Side-chain changes in an antibody against a bacterial DUF4325 protein

The target is a bacterial protein containing a DUF4325 domain, and the sequence here may cover just one domain of it.

Target: MDEVKKSVYQIVGNPVCVEADDGMKVYAVLKEFLDHNQTVSLSFLNVEMLTSAFLNTAIGLLYKDYPEEIIKRYVKLEDMQPTDAELLKRVVNTAKLYYKDPERMKKSVKAILGEE

The binder is an antibody Fv, numbered sequentially along each chain.

Starting design: VH: DVQLQESGPSLVKPSQTLSLTCSVTGDSVTSSVRSWIRKFPGNRLEYMGYVSSVGNTFYNPSLKSRISITRDTSKNQYYLDLNSVTTEDTATYYCANKNLDYWGQGTLVTVSA VL: DIVLTQSPATLSVTPGNSVSLSCRASQSIDEDLHWYQQKSHESPRLLIKYADTLESGIPSRFSGSGSGTDFTLSINSVETEDFGMYFCQQSYTRLFTFGGGTKLEIK

Here is the predicted structure of the unmutated complex.
Amino acid sequence: MDEVKKSVYQIVGNPVCVEADDGMKVYAVLKEFLDHNQTVSLSFLNVEMLTSAFLNTAIGLLYKDYPEEIIKRYVKLEDMQPTDAELLKRVVNTAKLYYKDPERMKKSVKAILGEE
Amino acid sequence: DVQLQESGPSLVKPSQTLSLTCSVTGDSVTSSVRSWIRKFPGNRLEYMGYVSSVGNTFYNPSLKSRISITRDTSKNQYYLDLNSVTTEDTATYYCANKNLDYWGQGTLVTVSA
Amino acid sequence: DIVLTQSPATLSVTPGNSVSLSCRASQSIDEDLHWYQQKSHESPRLLIKYADTLESGIPSRFSGSGSGTDFTLSINSVETEDFGMYFCQQSYTRLFTFGGGTKLEIK
């Protein structure tokens, strides 16, 4: 069965994926697949730079809206460099803890977006 | 393995443009995001910005109207241009890789009349 | 901008003793905090990445800890080659920022 493949580079339009607003574009694509119980393979090919600000919204925010088991079933991540995969692992672990302590995550998001 | 080397003038007059070159050896200039950082005499470090593999740039907002970062893939070099310098731009300038794990040796640029 | 505040500004230590250097962020930066050493006339040298991960080739007497806003670099049994400047740097956003540095000097 062919999986639907989506490119982070094509969704964002830039090999430098570093802003929360660009992360929201990726989140919106993934949300569509998850809401319809459809598998998606998200490729990081040609992505040359990532930040936690981007990944927290692109991937981390899924853990607010979906059970981990559902995310793991339907979202496959491909073509990550090892250091980027390690950063994503840290982002995911932080997101899981956040949903036990949402006030820490709210403060982090407000500071990144320039809200007081 | 990868080496970065800054070059350019050590003295620049106020209101002129500071222009520096980073020569990359052991790697292609387009294989990574390429950064410029500077260190002021008081040991304050400032990230200046980068150029991506496809030519997209980011500049520190404090410098955005004065800074340009470009590259020349045929020479395997990338460049810093800082316009309208003042004595406050006196600093040691470094080129560096994406994760700031490899830095050039640095070049001191003095802005003085 | 994410501001990193390092303390103390200067730390005097007798070789053989242990020290801790502090870096505080103006907002949570997760674990995206890195530590550098810079000796006179040298470029910065990466010591610790992502708060606690020792860079290859760095002596094990260096260690890091912390997350969120409070981070610590520890040097166990300081050696004479460890004197110099220490900077923290965040990579949480694309506008990387550095702390003001801590000077480690001989007591």
């Amino acid at each position: 069965m062919d999986e639907v493949k989506k490119s982070v580079y094509q969704i964002v339009g830039n090999p430098v994926c570093v802003e929360a607003d660009d992360g929201m574009k990726v989140y919106a694509v993934l949300k569509e697949f998850l809401d319809h119980n459809q598998t998606v393979s998200l490729s990081f090919l040609n992505v040359e730079m990532l930040t936690s600000a981007f990944l927290n919204t692109a991937i981390g925010l899924l853990y607010k809206d979906y059970p981990e088991e559902i995310i793991k079933r339907y979202v496959k991540l491909e073509d990550m460099q090892p250091t980027d995969a390690e950063l994503l692992k840290r982002v995911v672990n932080t997101a899981k803890l956040y949903y036990k302590d949402p006030e820490r995550m709210k403060k982090s998001v407000k500071a990144i977006l320039g809200e007081e | 393995d990868v080496q970065l080397q800054e070059s350019g003038p050590s003295l620049v007059k106020p209101s002129q443009t500071l222009s520096l070159t980073c020569s990359v050896t052991g790697d292609s200039v387009t294989s990574s995001v390429r950064s410029w950082i500077r260190k002021f005499p008081g040991n304050r470090l400032e990230y200046m910005g980068y150029v991506s593999s496809v030519g997209n740039t980011f500049y520190n907002p404090s410098l955005k109207s004065r800074i340009s970062i470009t590259r020349d893939t045929s020479k395997n070099q990338y460049y810093l241009d800082l316009n309208s310098v003042t004595t406050e731009d006196t600093a040691t300038y470094y080129c560096a890789n994406k994760n700031l794990d490899y830095w050039g040796q640095g070049t001191l640029v003095t802005v003085s009349a | 901008d994410i501001v990193l505040t390092q303390s103390p500004a200067t730390l005097s230590v007798t070789p053989g003793n242990s020290v801790s250097l502090s870096c505080r962020a103006s907002q949570s930066i997760d674990e995206d905090l890195h530590w550098y050493q810079q000796k006179s006339h040298e470029s910065p040298r990466l010591l610790i990445k992502y708060a606690d991960t020792l860079e290859s080739g760095i002596p094990s007497r260096f260690s890091g800890s912390g997350s969120g806003t409070d981070f610590t670099l520890s040097i166990n049994s300081v050696e004479t080659e460890d004197f110099g400047m220490y900077f923290c740097q965040q990579s949480y956003t694309r506008l990387f920022t550095f702390g003001g540095g801590t000077k480690l000097e001989i007591k």

The site spans target loops, which carry N14 to V16, V18, E19, E48 and M49, and helices, which carry S52, A53, N56 and the stretch from T83 to R90. The heavy chain sits against the loops, while the light chain also reaches the helices. Nothing here is measured; every structure and every effect on binding is predicted.

In the presence of heavy-chain S32T, predicted binding appears unaffected. This CDR-H1 serine only brushes target E48, as does threonine, so the added methyl seems to find nothing to do. The starting sequence remains the working design.

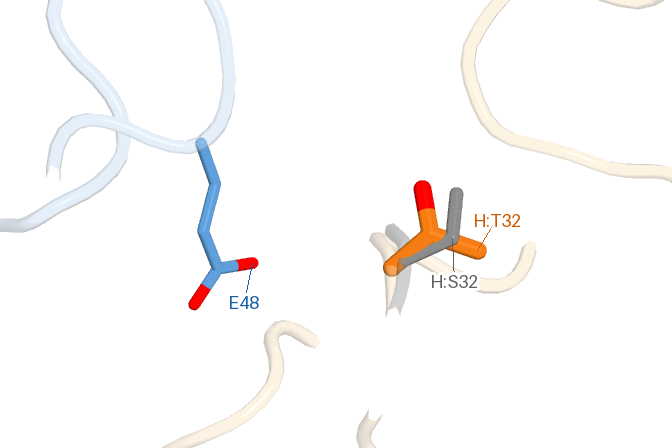
Heavy-chain S32T beside target E48, with the old side chain gray, the new one orange and target residues blue. Each close-up shows one of several predicted models, with close polar atoms joined by dashes; the text follows the consensus of the predictions, so the two can differ.

Grafting heavy-chain S53T + light-chain Y92W onto the working design greatly loosens its predicted grip. Heavy-chain S53 hydrogen-bonds to target E48, while light-chain Y92 rests on target S52 and A53 and hydrogen-bonds to N56. The variant cannot be placed reliably. Extra bulk at either position could be responsible, and both substitutions are dropped.

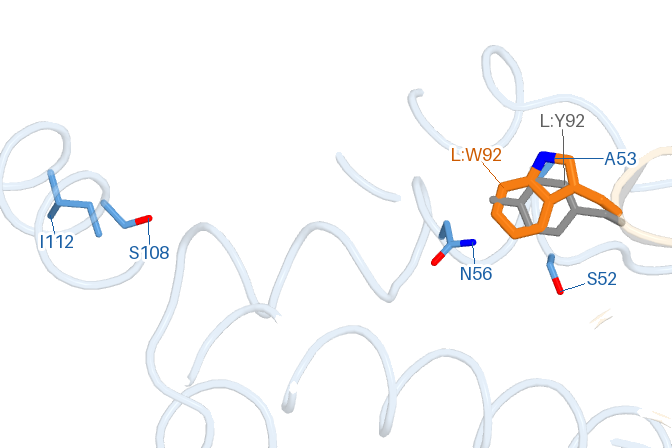
Light-chain Y92W with target S52, A53, N56, S108 and I112.

Next comes heavy-chain N56T, whose computed binding is stronger than that of the working design. Both asparagine and threonine hydrogen-bond to target N14 from CDR-H2, so the contacts do not explain the gain. The substitution is carried forward.

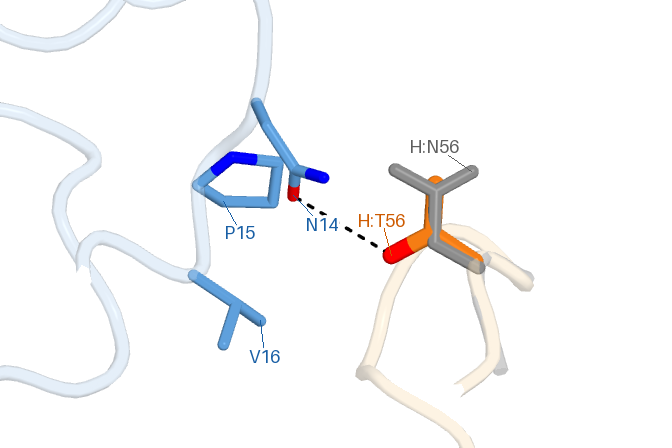
Heavy-chain N56T near target N14, P15 and V16.

With heavy-chain S32T on this updated background, predicted binding again appears unchanged. Serine grazes target E48, and threonine makes no lasting contact, suggesting a peripheral position. Serine stays.

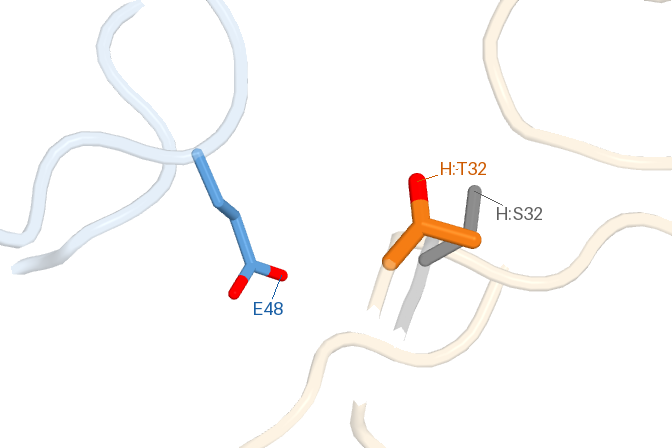
Heavy-chain S32T and target E48.

Introducing light-chain Y92N loosens the modelled grip. The backbone hydrogen bond from this CDR-L3 position to target A53 survives, but the packing on target S52 and A53 and the hydrogen bond to N56 disappear. Asparagine is probably too small to cover the helix as the ring does, and tyrosine is retained.

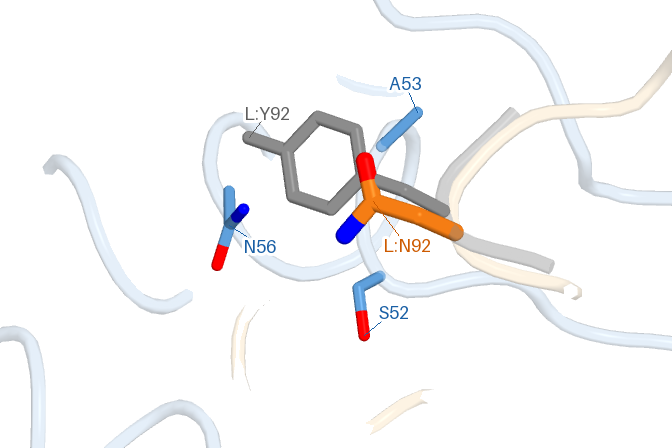
Light-chain Y92N with target S52, A53 and N56.

For light-chain F96L, predicted binding is weaker than the working design's. Phenylalanine in CDR-L3 lies against target M49, whereas leucine has no steady contact. Methionine packs well on aromatic faces, so hydrophobicity without the ring's reach is apparently insufficient. Phenylalanine stays.

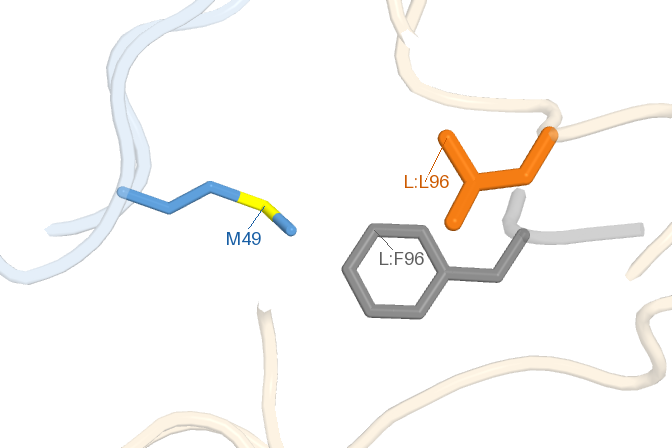
Light-chain F96L beside target M49.

In the presence of heavy-chain S52K + S53R, predicted binding appears greatly diminished. In CDR-H2, S52 lightly touches target P15, V16 and E48, and S53 hydrogen-bonds to E48. No dependable bound structure emerges for the variant. Positive charges might seem to suit a glutamate, but these long side chains may not fit where serines do. The pair is discarded, with neither singled out.

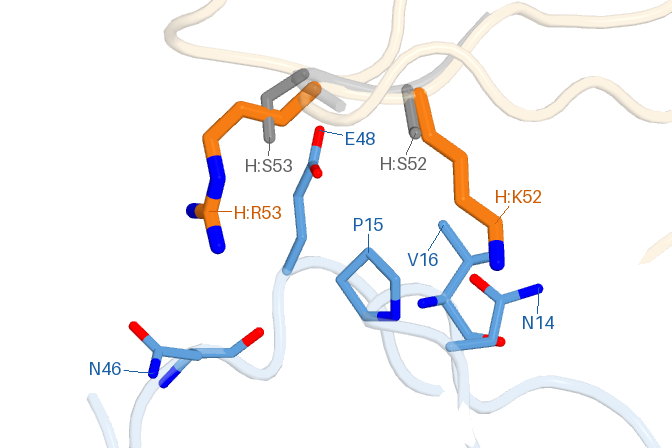
Heavy-chain S52K + S53R laid onto the earlier design's pose, with target N14, P15, V16, N46 and E48.

Grafting on heavy-chain K98R leaves the predicted grip about the same. The CDR-H3 lysine hydrogen-bonds to the backbone of target E48. Arginine does too, while adding packing on target E48 and M49, a hydrogen bond to T83 and a salt bridge with D84. More contacts need not mean better binding, perhaps because charged groups must shed water to make them. Lysine remains.

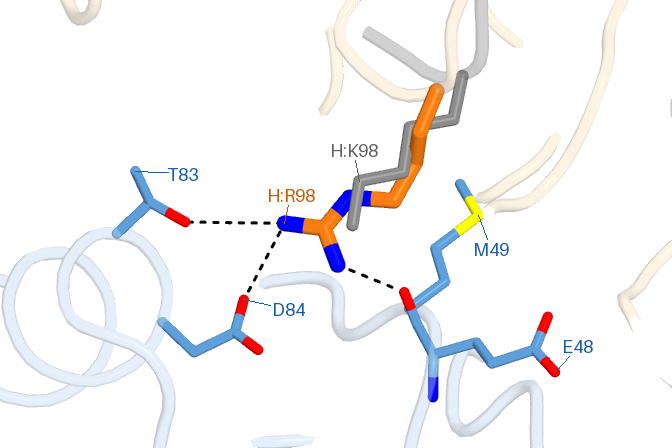
Heavy-chain K98R among target E48, M49, T83 and D84.

The following round assesses light-chain T93N, and its computed binding exceeds that of the working design. Old and new residues alike only skim target T51 and A53. An effect on the shape of CDR-L3 is possible, but the contacts offer no explanation. Asparagine is adopted.

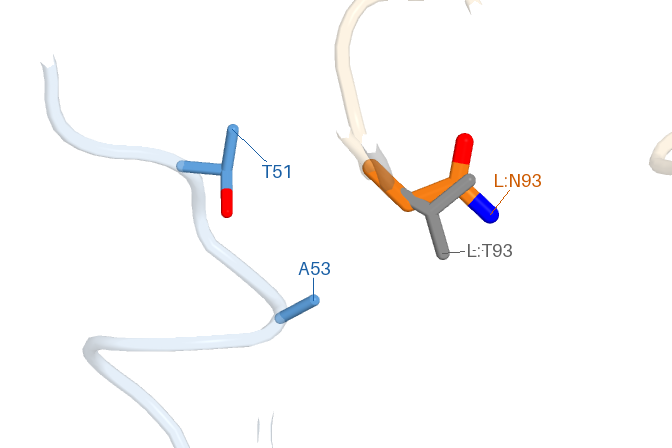
Light-chain T93N near target T51 and A53.

With heavy-chain K98E, predicted binding appears diminished. The hydrogen bond to the backbone of target E48 gives way to a faint touch. Lysine and arginine can both donate to a backbone carbonyl, whereas glutamate cannot and brings negative charge near an acidic residue. That likely explains the loss, and lysine is kept.

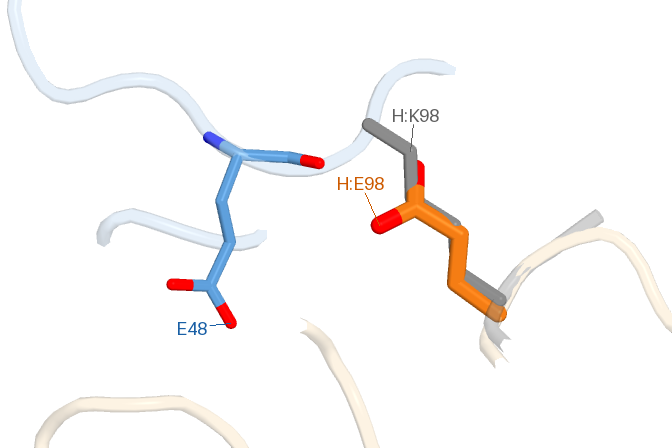
Heavy-chain K98E beside target E48.

Adding light-chain S91D + Y92F improves the modelled grip. Position 91 just grazes target T51 either way. Phenylalanine keeps the packing on target S52 and A53 and the backbone bond to A53, giving up the hydrogen bond to N56. Elsewhere, heavy-chain Y50 gains packing on target M49, and light-chain E31 forms a salt bridge with target R90. Set beside Y92N, this suggests that the ring matters more than its hydroxyl, though neither substitution can be credited alone. Both are carried forward.

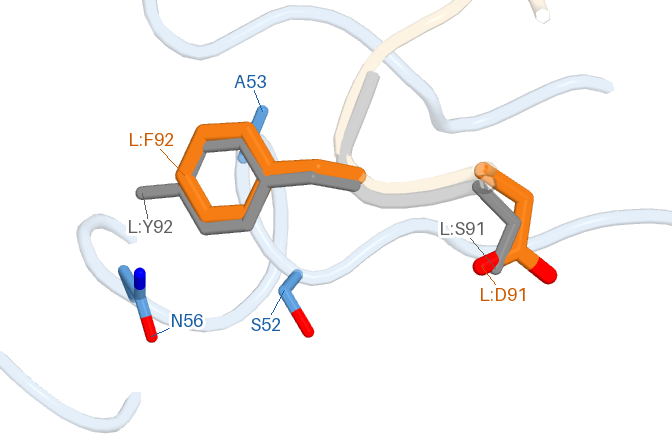
Light-chain S91D + Y92F with target S52, A53 and N56.

Heavy-chain V33I is assessed next, and its predicted binding is weaker than the working design's. Valine in CDR-H1 packs on target M49, and isoleucine reaches E48 as well. Heavy-chain K98 gains packing on M49, but heavy-chain Y50 loses it. The extra carbon may disturb a snug arrangement around the methionine, so valine stays.

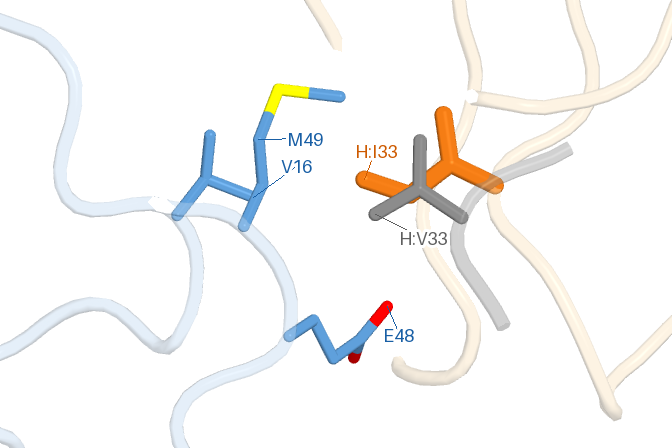
Heavy-chain V33I with target V16, E48 and M49.

In the presence of light-chain D52W, computed binding appears diminished. By this stage the CDR-L2 aspartate forms a salt bridge with target R90. Tryptophan makes no stable contact, and the bridge from light-chain E31 vanishes too. These acidic groups plausibly hold the arginine together, and aspartate is retained.

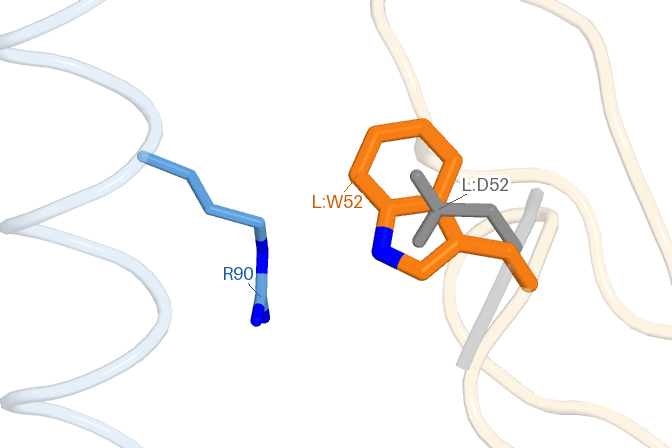
Light-chain D52W beside target R90.

Grafting light-chain Y50W onto the working design tightens its predicted grip. This CDR-L2 tyrosine packs on target L87 and R90. Tryptophan trades L87 for T83 and E86, keeps R90, and adds a hydrogen bond to it involving the backbone. The broader ring seems to cover this helix better, and it joins the working design.

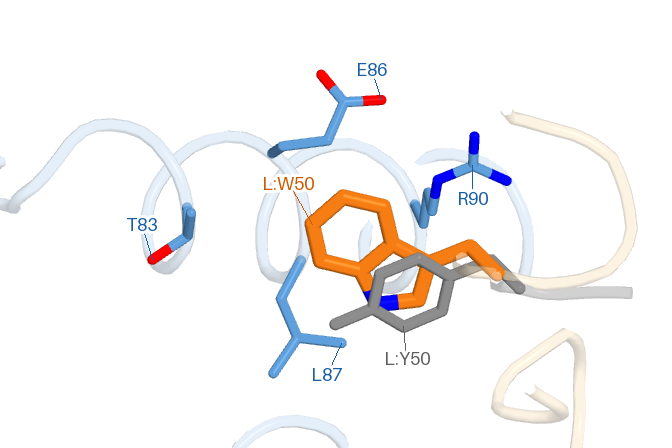
Light-chain Y50W with target T83, E86, L87 and R90.

For light-chain D52E + N93W, modelled binding falls below that of the working design. Glutamate keeps the charge but loses the salt bridge with target R90, and light-chain W50 loses its hydrogen bond there. Tryptophan at 93 only brushes target V18, T51 and A53, little more than asparagine does. Aspartate's length may matter, but the two effects cannot be separated. Neither substitution is kept.

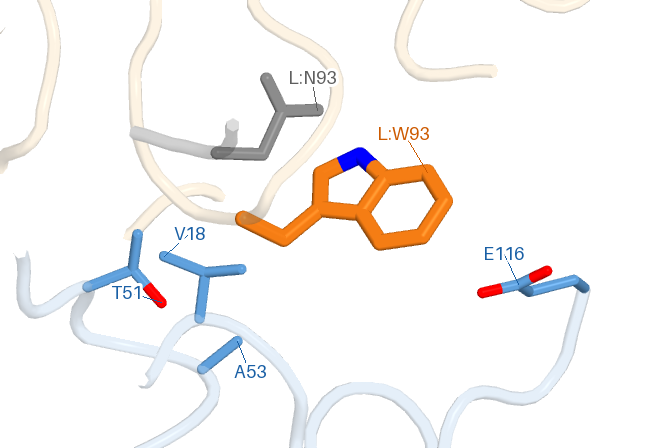
Light-chain N93W with target V18, T51, A53 and E116.

With heavy-chain S52D, predicted binding appears diminished. Serine's light touches on target P15, V16 and E48 become packing on V16. A carboxylate is probably unwelcome between a hydrophobic patch and a glutamate, and serine remains.

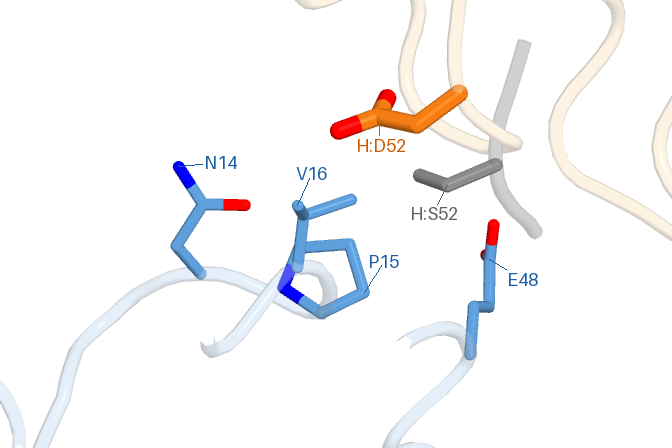
Heavy-chain S52D near target N14, P15, V16 and E48.

The best design overall carries heavy-chain N56T and light-chain Y50W + S91D + Y92F + T93N. It is predicted to bind far better than the start, with a confidently modelled interface.

Final design: VH: DVQLQESGPSLVKPSQTLSLTCSVTGDSVTSSVRSWIRKFPGNRLEYMGYVSSVGTTFYNPSLKSRISITRDTSKNQYYLDLNSVTTEDTATYYCANKNLDYWGQGTLVTVSA VL: DIVLTQSPATLSVTPGNSVSLSCRASQSIDEDLHWYQQKSHESPRLLIKWADTLESGIPSRFSGSGSGTDFTLSINSVETEDFGMYFCQQDFNRLFTFGGGTKLEIK

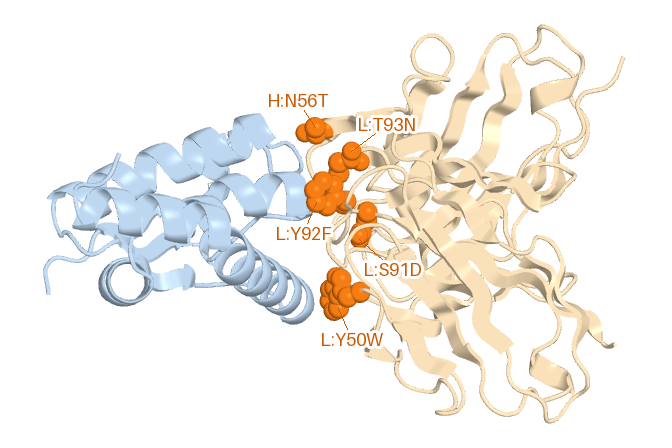
The final complex, with the target pale blue, the binder pale orange and side chains that differ from the start shown as orange spheres.

On the target's loops, the predictions favor surrounding M49 with heavy-chain V33 and Y50 and light-chain F96. Target E48 is served by small heavy-chain serines at 52 and 53, and by a positive donor, lysine or arginine, at heavy-chain 98. Heavy-chain V54 on target P15 and light-chain R94 against target V18 and E19 persist, though neither is varied.

On the helices, the predictions favor a phenyl ring at light-chain 92 over target S52 and A53, supported by hydrogen bonds from light-chain D30 and D32. Around target R90 they favor light-chain W50, the acidic E31 and D52, and the hydroxyl of T53. Threonine at heavy-chain 56 and asparagine at light-chain 93 are also preferred, for reasons the contacts leave open.

The predictions argue against removing the rings at light-chain 92 and 96, enlarging heavy-chain V33, crowding heavy-chain 52 and 53, placing acids near target E48, and replacing light-chain D52.